# Nanobody changes against ribosomal protein uL30m

A histidine on one of the target's helices is the most distinctive residue of this site, which also takes in a neighbouring stretch of β-strand. The target was large ribosomal subunit protein uL30m from Debaryomycetaceae, possibly a single domain of it, and the binder was a 121-residue nanobody. All structures were modelled, so every effect on binding described here is a prediction, not a measurement.

Target sequence: MSSVAQASKAMYYRIMQVRSSIGVGPKIRSNLEALGLKKRNHVVFQRVSPQTAHKLARVKELVKIELVDRPKTREELSQERKYEPGFTLVKEGSS

Starting nanobody: QVQLQESGGGLVQAGGSLRLSCAASGRLSSIDYVGWYRQAPGKERELVATISSSGRTWYADSVRGRFTIARDNAKNTVYLQMNSLNPEDTAVYYCNALRFSRPRGSISDYWGQGTQVTVSS

Numbering runs sequentially along each chain, without an antibody scheme. In the starting model, that histidine, target H54, met the nanobody's framework residues Y37 and L47, along with T50 and L98. CDR1 and CDR2 lay around target P50, while CDR3 reached from the helix to target I65 on the strand. Each mutant was built from the current lead, initially the starting nanobody, and compared with it. All changes were in the nanobody.

Mutant 1. G105->F/I107->W enlarged two CDR3 residues. G105 had made a backbone-to-backbone hydrogen bond with target I65, and I107 had rested against target L56, A57, K60 and I65. The pair was predicted to impair binding and was dropped. No reliable pose emerged, perhaps because two large rings could not fit between helix and strand.

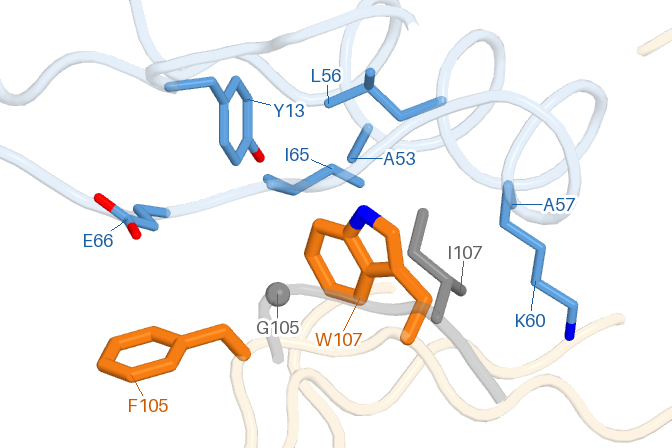
I107->W and G105->F near target L56, K60 and I65, with old side chains gray, new ones orange and target residues blue. The close-ups each come from a single predicted structure, whose polar contacts are dashed; the text counts only contacts that most of the models share.

Mutant 2. Y33->F/R56->Y/L98->T touched all three CDRs. Y33 had lain on target P50 and A53, R56 had hydrogen-bonded to the backbone of target V48, and L98 had covered target A53, H54 and A57. The result was a predicted loss. The nanobody shifted: F33 met target Y13, I65, E66 and L67, Y56 met target E66 and V68, and T98 found no stable partner. Weakening several holds on the helix probably let it slide toward the strand.

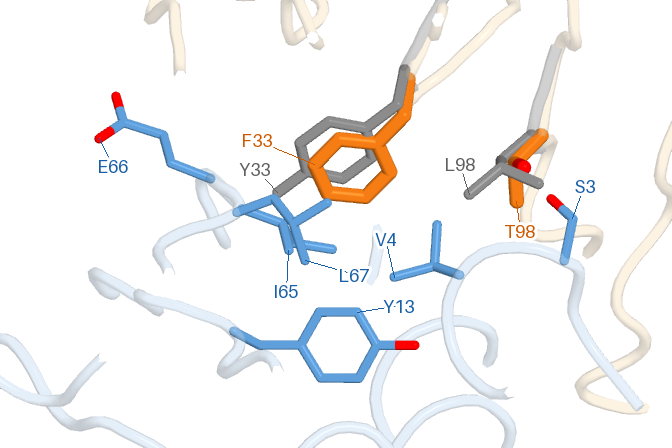
Y33->F and L98->T near target Y13, I65, E66 and L67, with the old binder overlaid on the mutant's pose.

Mutant 3. Y33->F/R56->S/I107->L altered the ring on target P50, the arginine reaching target V48 and the isoleucine beside target L56. It was expected to hurt badly, and its placement was uncertain. Serine was probably too short to replace the arginine's hydrogen bond, though the two conservative changes may also have contributed.

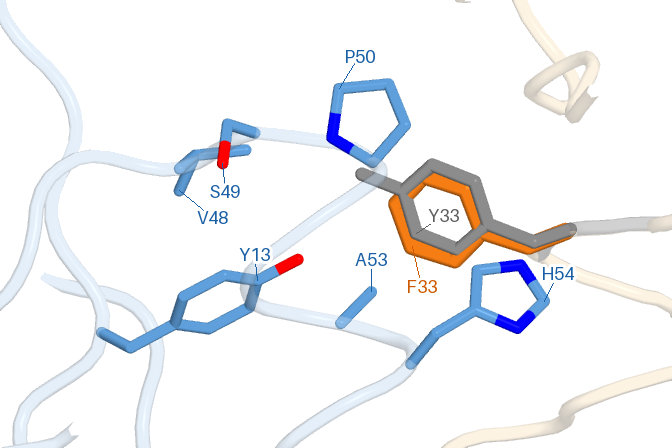
Y33->F near target P50 and A53, overlaid on the lead's pose.

Mutant 4. In T50->G/F100->H/D109->H, T50 of CDR2 had touched target P50 and hydrogen-bonded to target H54. In CDR3, F100 had contacted target Y13 and A53, and D109 had formed a salt bridge with target R58 while touching target K60. A large predicted loss followed, with no dependable pose. Glycine has no hydroxyl and histidine no negative charge, so two polar links were presumably lost together.

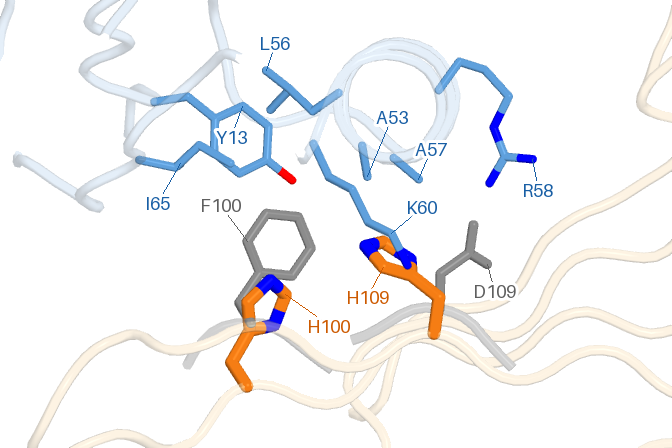
D109->H and F100->H near target Y13, R58 and K60, overlaid on the lead's pose.

Mutant 5. Y33->W/W58->L/R102->H replaced the tyrosine on target P50 and A53, a CDR2 tryptophan that lay on target P50 and hydrogen-bonded to target Q51, and a CDR3 arginine that only grazed target L67. This was predicted to impair binding severely. The model settled on no clear arrangement. Rings stack well against proline, and reshaping both residues around this one may have spoiled the fit.

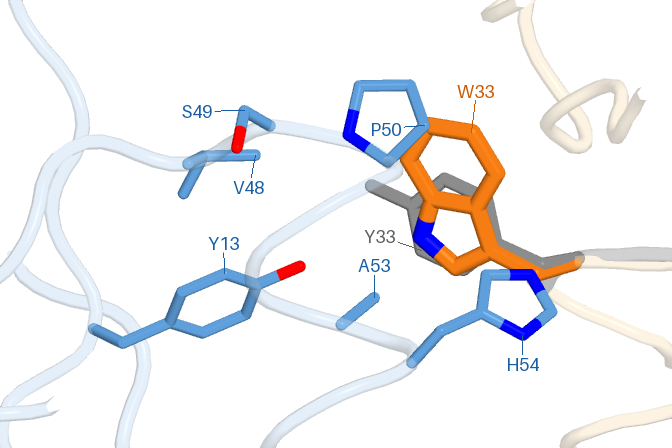
Y33->W near target S49, P50 and A53, overlaid on the lead's pose.

Mutant 6. T50->L/R102->A removed the threonine bonded to target H54 and the arginine at the edge of target L67. Binding was predicted to suffer greatly, and the nanobody could not be placed reliably. Since R102 had made so little contact, T50->L was the likelier cause: leucine is bulkier and cannot hydrogen-bond to the histidine.

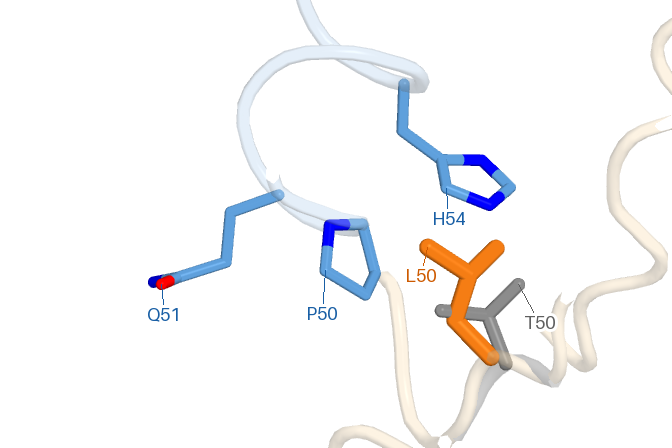
T50->L near target P50, Q51 and H54, overlaid on the lead's pose.

Mutant 7. T50->L/G105->R/D109->A changed the residues that had bonded to target H54, the target I65 backbone and target R58, respectively. The predicted loss was large, and no convincing complex formed. Beyond losing the threonine hydroxyl, the mutant removed an acid and added a base, which probably suited this lysine- and arginine-rich surface poorly.

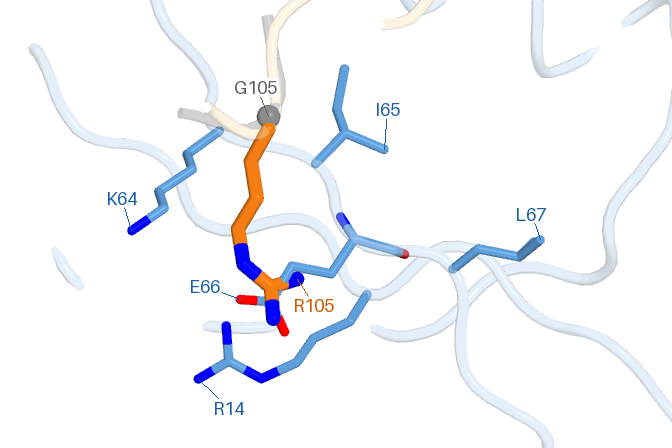
G105->R near target R14, K64 and I65, overlaid on the lead's pose.

Mutant 8. F100->W/R104->K/D109->N stayed within CDR3. F100 had sat on target Y13 and A53, R104 had brushed target K64, and D109 had paired with target R58. It was expected to hurt. In a different pose, W100 hydrogen-bonded to the target A53 backbone and covered target L56, A57, K60 and I65, the patch I107 had occupied. K104 had no lasting contact, and N109 only skimmed target A7 and L67. Loss of the salt bridge may have allowed the move. The starting nanobody remained the current lead.

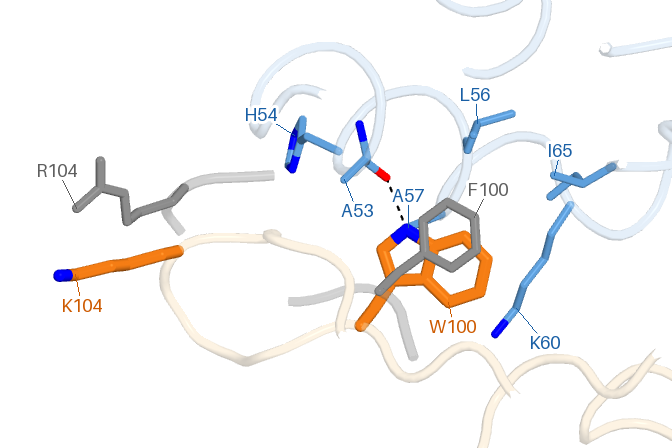
F100->W and R104->K near target A53, L56 and I65, with the old binder overlaid on the mutant's pose.

Mutant 9. G105->S/S106->N changed the glycine bonded to the target I65 backbone and an adjacent serine with no consistent target contact. The pair was predicted to improve binding and became the current lead. S105 leaned on target I65, although the backbone bond was absent, and framework W111 gained contact with target R58. N106 still had no steady partner. The contacts explained little of the gain, but replacing a flexible glycine may have steadied the loop.

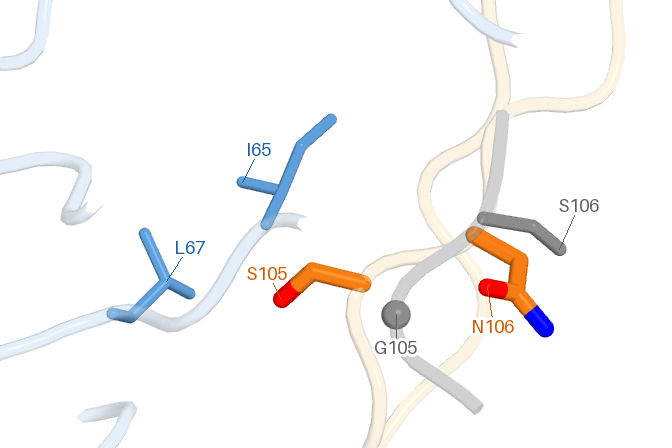
G105->S and S106->N near target I65 and L67, with the old binder overlaid on the mutant's pose.

Mutant 10. N96->R/I107->D put two charges into CDR3. In the current lead, N96 hydrogen-bonded to target H54, while I107 lay on target L56, A57, K60 and I65 and bonded to that lysine through its backbone. A steep loss was predicted, without a trustworthy pose. Aspartate on a largely nonpolar patch would be costly to strip of water, and arginine may have crowded the histidine.

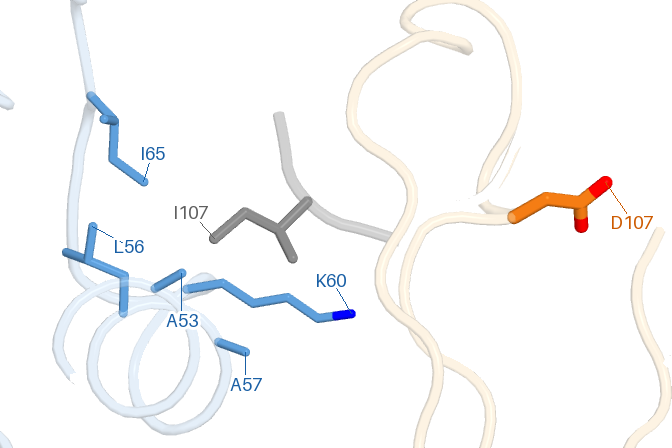
I107->D near target L56, A57, K60 and I65, overlaid on the lead's pose.

Mutant 11. Y33->H/L98->R replaced two residues that shared target A53, with Y33 also on target P50 and L98 on target H54 and A57. The changes were expected to hurt considerably, and the binding mode was unresolved. The helix's alanines favor close nonpolar contact, so a more polar ring and a positive charge near target R58 were probably poor matches.

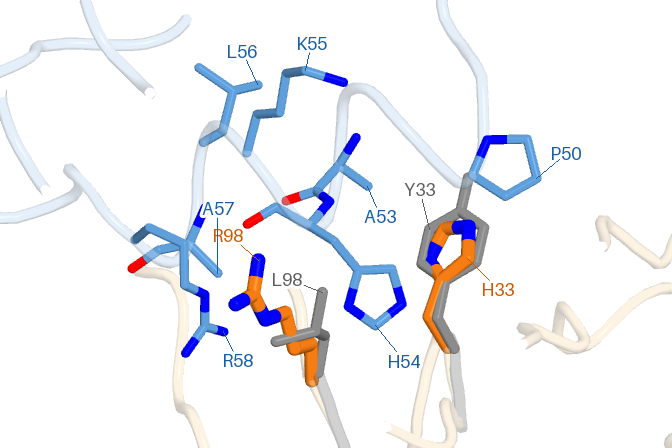
Y33->H and L98->R near target P50, A53, H54 and R58, overlaid on the lead's pose.

Mutant 12. F100->Y/I107->F/S108->N altered the ring on target Y13 and A53, the isoleucine on target L56, A57, K60 and I65, and a serine that scarcely reached target K60. This gave a large predicted gain, and the mutant became the current lead. F107 covered target Y13, A53, L56 and I65, while Y100 lay on target I65 and L67 and hydrogen-bonded to the backbone of that isoleucine. N108 had no regular contact. Elsewhere, Y37 gained a hydrogen bond to target R58, R56 touched target S49, and S105 touched target K64. The rings appeared to work together, with F107 taking over the old contacts of F100 as Y100 engaged the strand, but no change was tested alone.

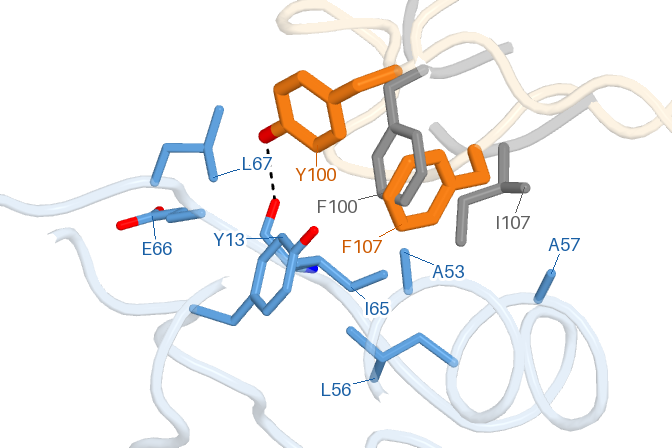
I107->F and F100->Y near target Y13, A53, L56, I65 and L67.

Mutant 13. Y33->S/F107->V shrank two aromatics. Y33 had spanned target S49, P50 and A53, and F107 had filled the space among target Y13, A53, L56 and I65. The pair was predicted to impair binding sharply and yielded no credible pose. The short side chains probably left both surfaces poorly covered.

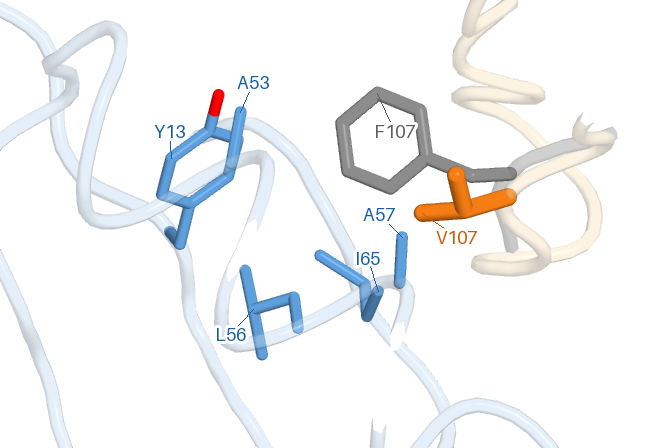
F107->V near target Y13, A53, L56 and I65, overlaid on the lead's pose.

Mutant 14. Y33->T/L98->S/D109->Q replaced the ring over target P50, the leucine on target A53, H54 and A57, and the acid paired with target R58. The outcome was a heavy predicted loss, with the nanobody's position left uncertain. Nonpolar cover and charge pairing along the helix were presumably lost at once, and their shares could not be separated.

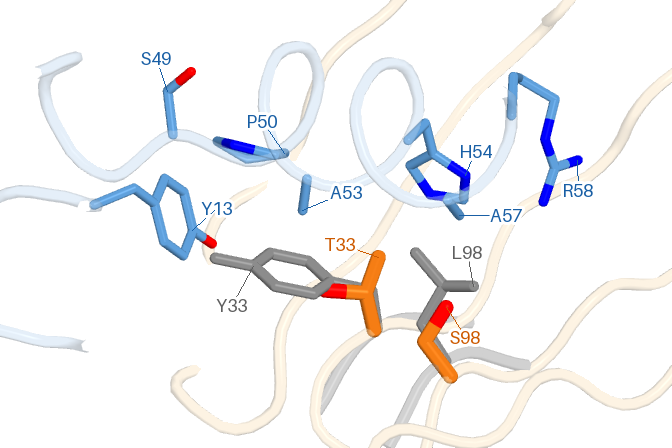
Y33->T and L98->S near target P50, A53, H54 and A57, overlaid on the lead's pose.

Mutant 15. In W58->I/L98->F/N106->R, W58 had lain on target P50 and Q51, and L98 on target A53, H54 and A57. N106, in this lead, touched target K60 and hydrogen-bonded to the backbones of target K60 and V63. The set was expected to hurt greatly, and no firm pose resulted. Phenylalanine may have been too broad against the helix, isoleucine too small for the proline, or arginine unwelcome beside the lysine.

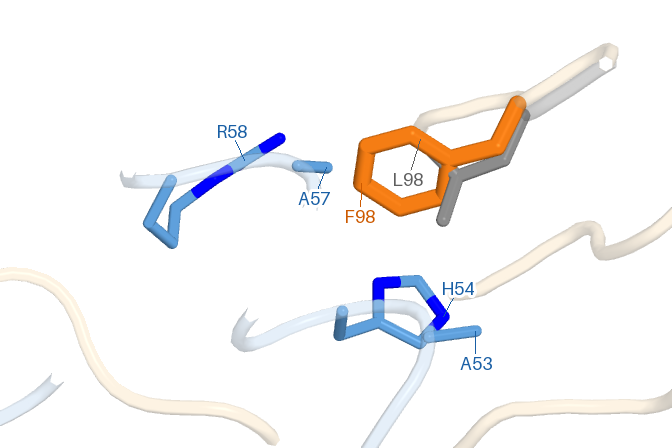
L98->F near target A53, H54 and A57, overlaid on the lead's pose.

Mutant 16. S105->G/F107->I restored two starting residues. S105 had touched target K64 and shared a backbone hydrogen bond with target I65, while F107 had sat against target Y13, A53, L56 and I65. A major loss was predicted, with no well-defined complex. Both restored residues had been accommodated in the starting nanobody, so context evidently mattered. With tyrosine at position 100, isoleucine may have left target Y13 and A53 uncovered.

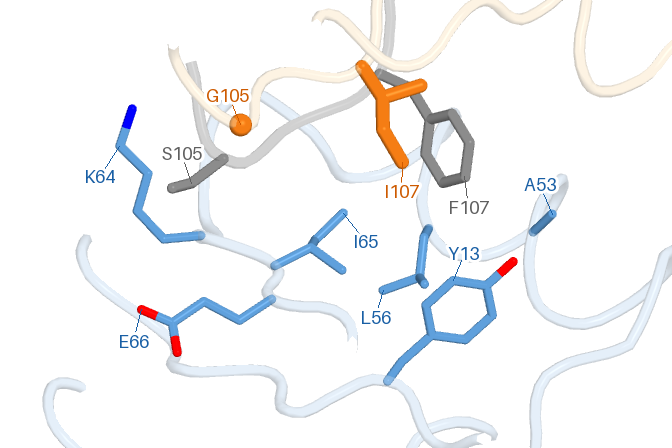
F107->I and S105->G near target Y13, A53, K64 and I65, overlaid on the lead's pose.

Mutant 17. Y100->L/N106->D changed the tyrosine on target I65 and L67 and the asparagine bonded to the backbones of target K60 and V63. It was predicted to impair binding strongly, and the pose was unreliable. Neither new side chain can normally donate a hydrogen bond to a backbone carbonyl, which may have outweighed any attraction between aspartate and the nearby lysine.

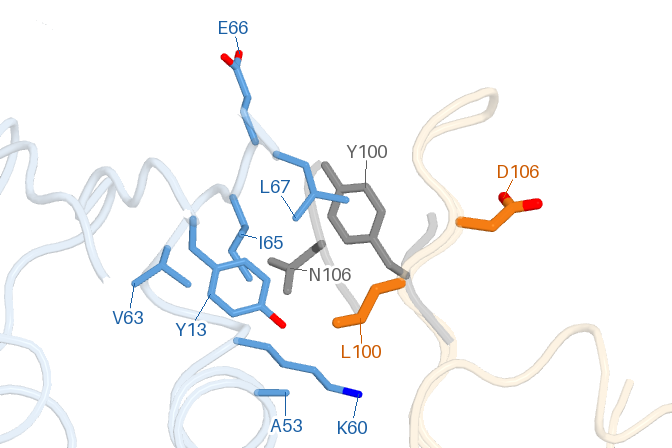
Y100->L and N106->D near target K60, V63, I65 and L67, overlaid on the lead's pose.

Mutant 18. T50->Y/W58->F/S105->W replaced the threonine bonded to target H54, the tryptophan on target P50 and Q51, and the serine against target K64 and I65. These changes were expected to hurt severely, and the model found no secure placement. Crowding was a plausible cause, since large rings replaced two small residues lying close to the target.

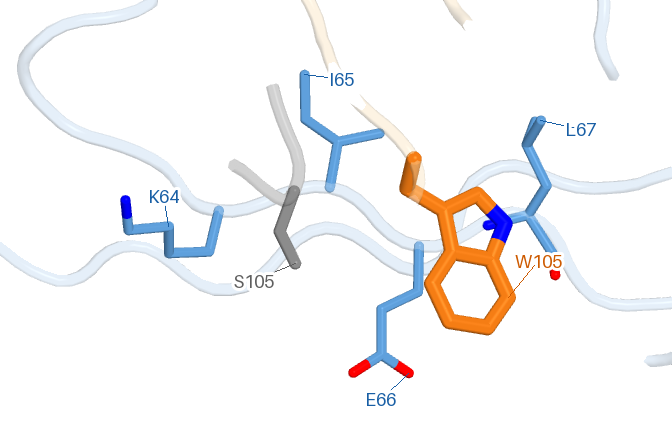
S105->W near target K64, I65 and E66, overlaid on the lead's pose.

Mutant 19. R56->S/S105->G/F107->I repeated the reversions of mutant 16 and shortened R56, which had bonded to the target V48 backbone and touched target S49 and P50. The predicted loss was large, again without a reliable pose. The reversions had produced a large loss by themselves, so the effect of R56->S remained unclear.

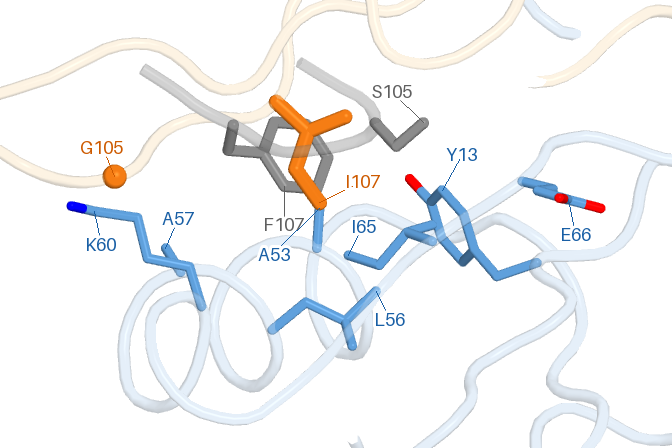
F107->I and S105->G near target Y13, A53, L56 and I65.

The best design overall was mutant 12, carrying F100->Y/G105->S/S106->N/I107->F/S108->N relative to the start. Its modelled interface was well defined, and it was predicted to bind far better than the starting nanobody.

Final nanobody: QVQLQESGGGLVQAGGSLRLSCAASGRLSSIDYVGWYRQAPGKERELVATISSSGRTWYADSVRGRFTIARDNAKNTVYLQMNSLNPEDTAVYYCNALRYSRPRSNFNDYWGQGTQVTVSS

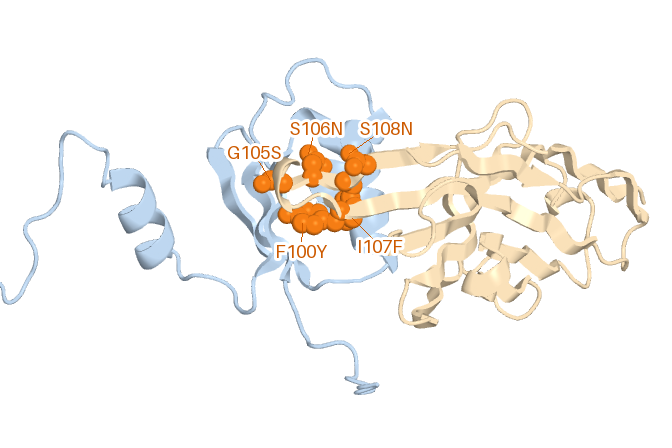
The whole final complex, with the target pale blue, the binder pale orange and side chains that differ from the start as orange spheres.

Because every mutant combined changes, the preferences at single positions are inferences. Along the helix, the predictions favored keeping the starting chemistry: nanobody Y33 and W58 as rings around target P50, a small hydroxyl at T50 for target H54, and a medium nonpolar side chain at L98 over target A53 and A57. They also favored a long hydrogen-bond donor at R56 for the target V48 backbone and an acid at D109 for target R58. Framework Y37, L47 and W111 contributed contacts but were never varied.

Toward the strand, the predictions favored nanobody F107 on the nonpolar patch of target Y13, A53, L56 and I65, paired with Y100 on target I65 and L67. A small serine at position 105 and a neutral amide at 106 suited the nearby target backbone. The models argued against bulk at nanobody positions 50 and 105, charge at 98, 106 or 107, removing the acid at 109, and shrinking the rings that covered the proline and the nonpolar patch.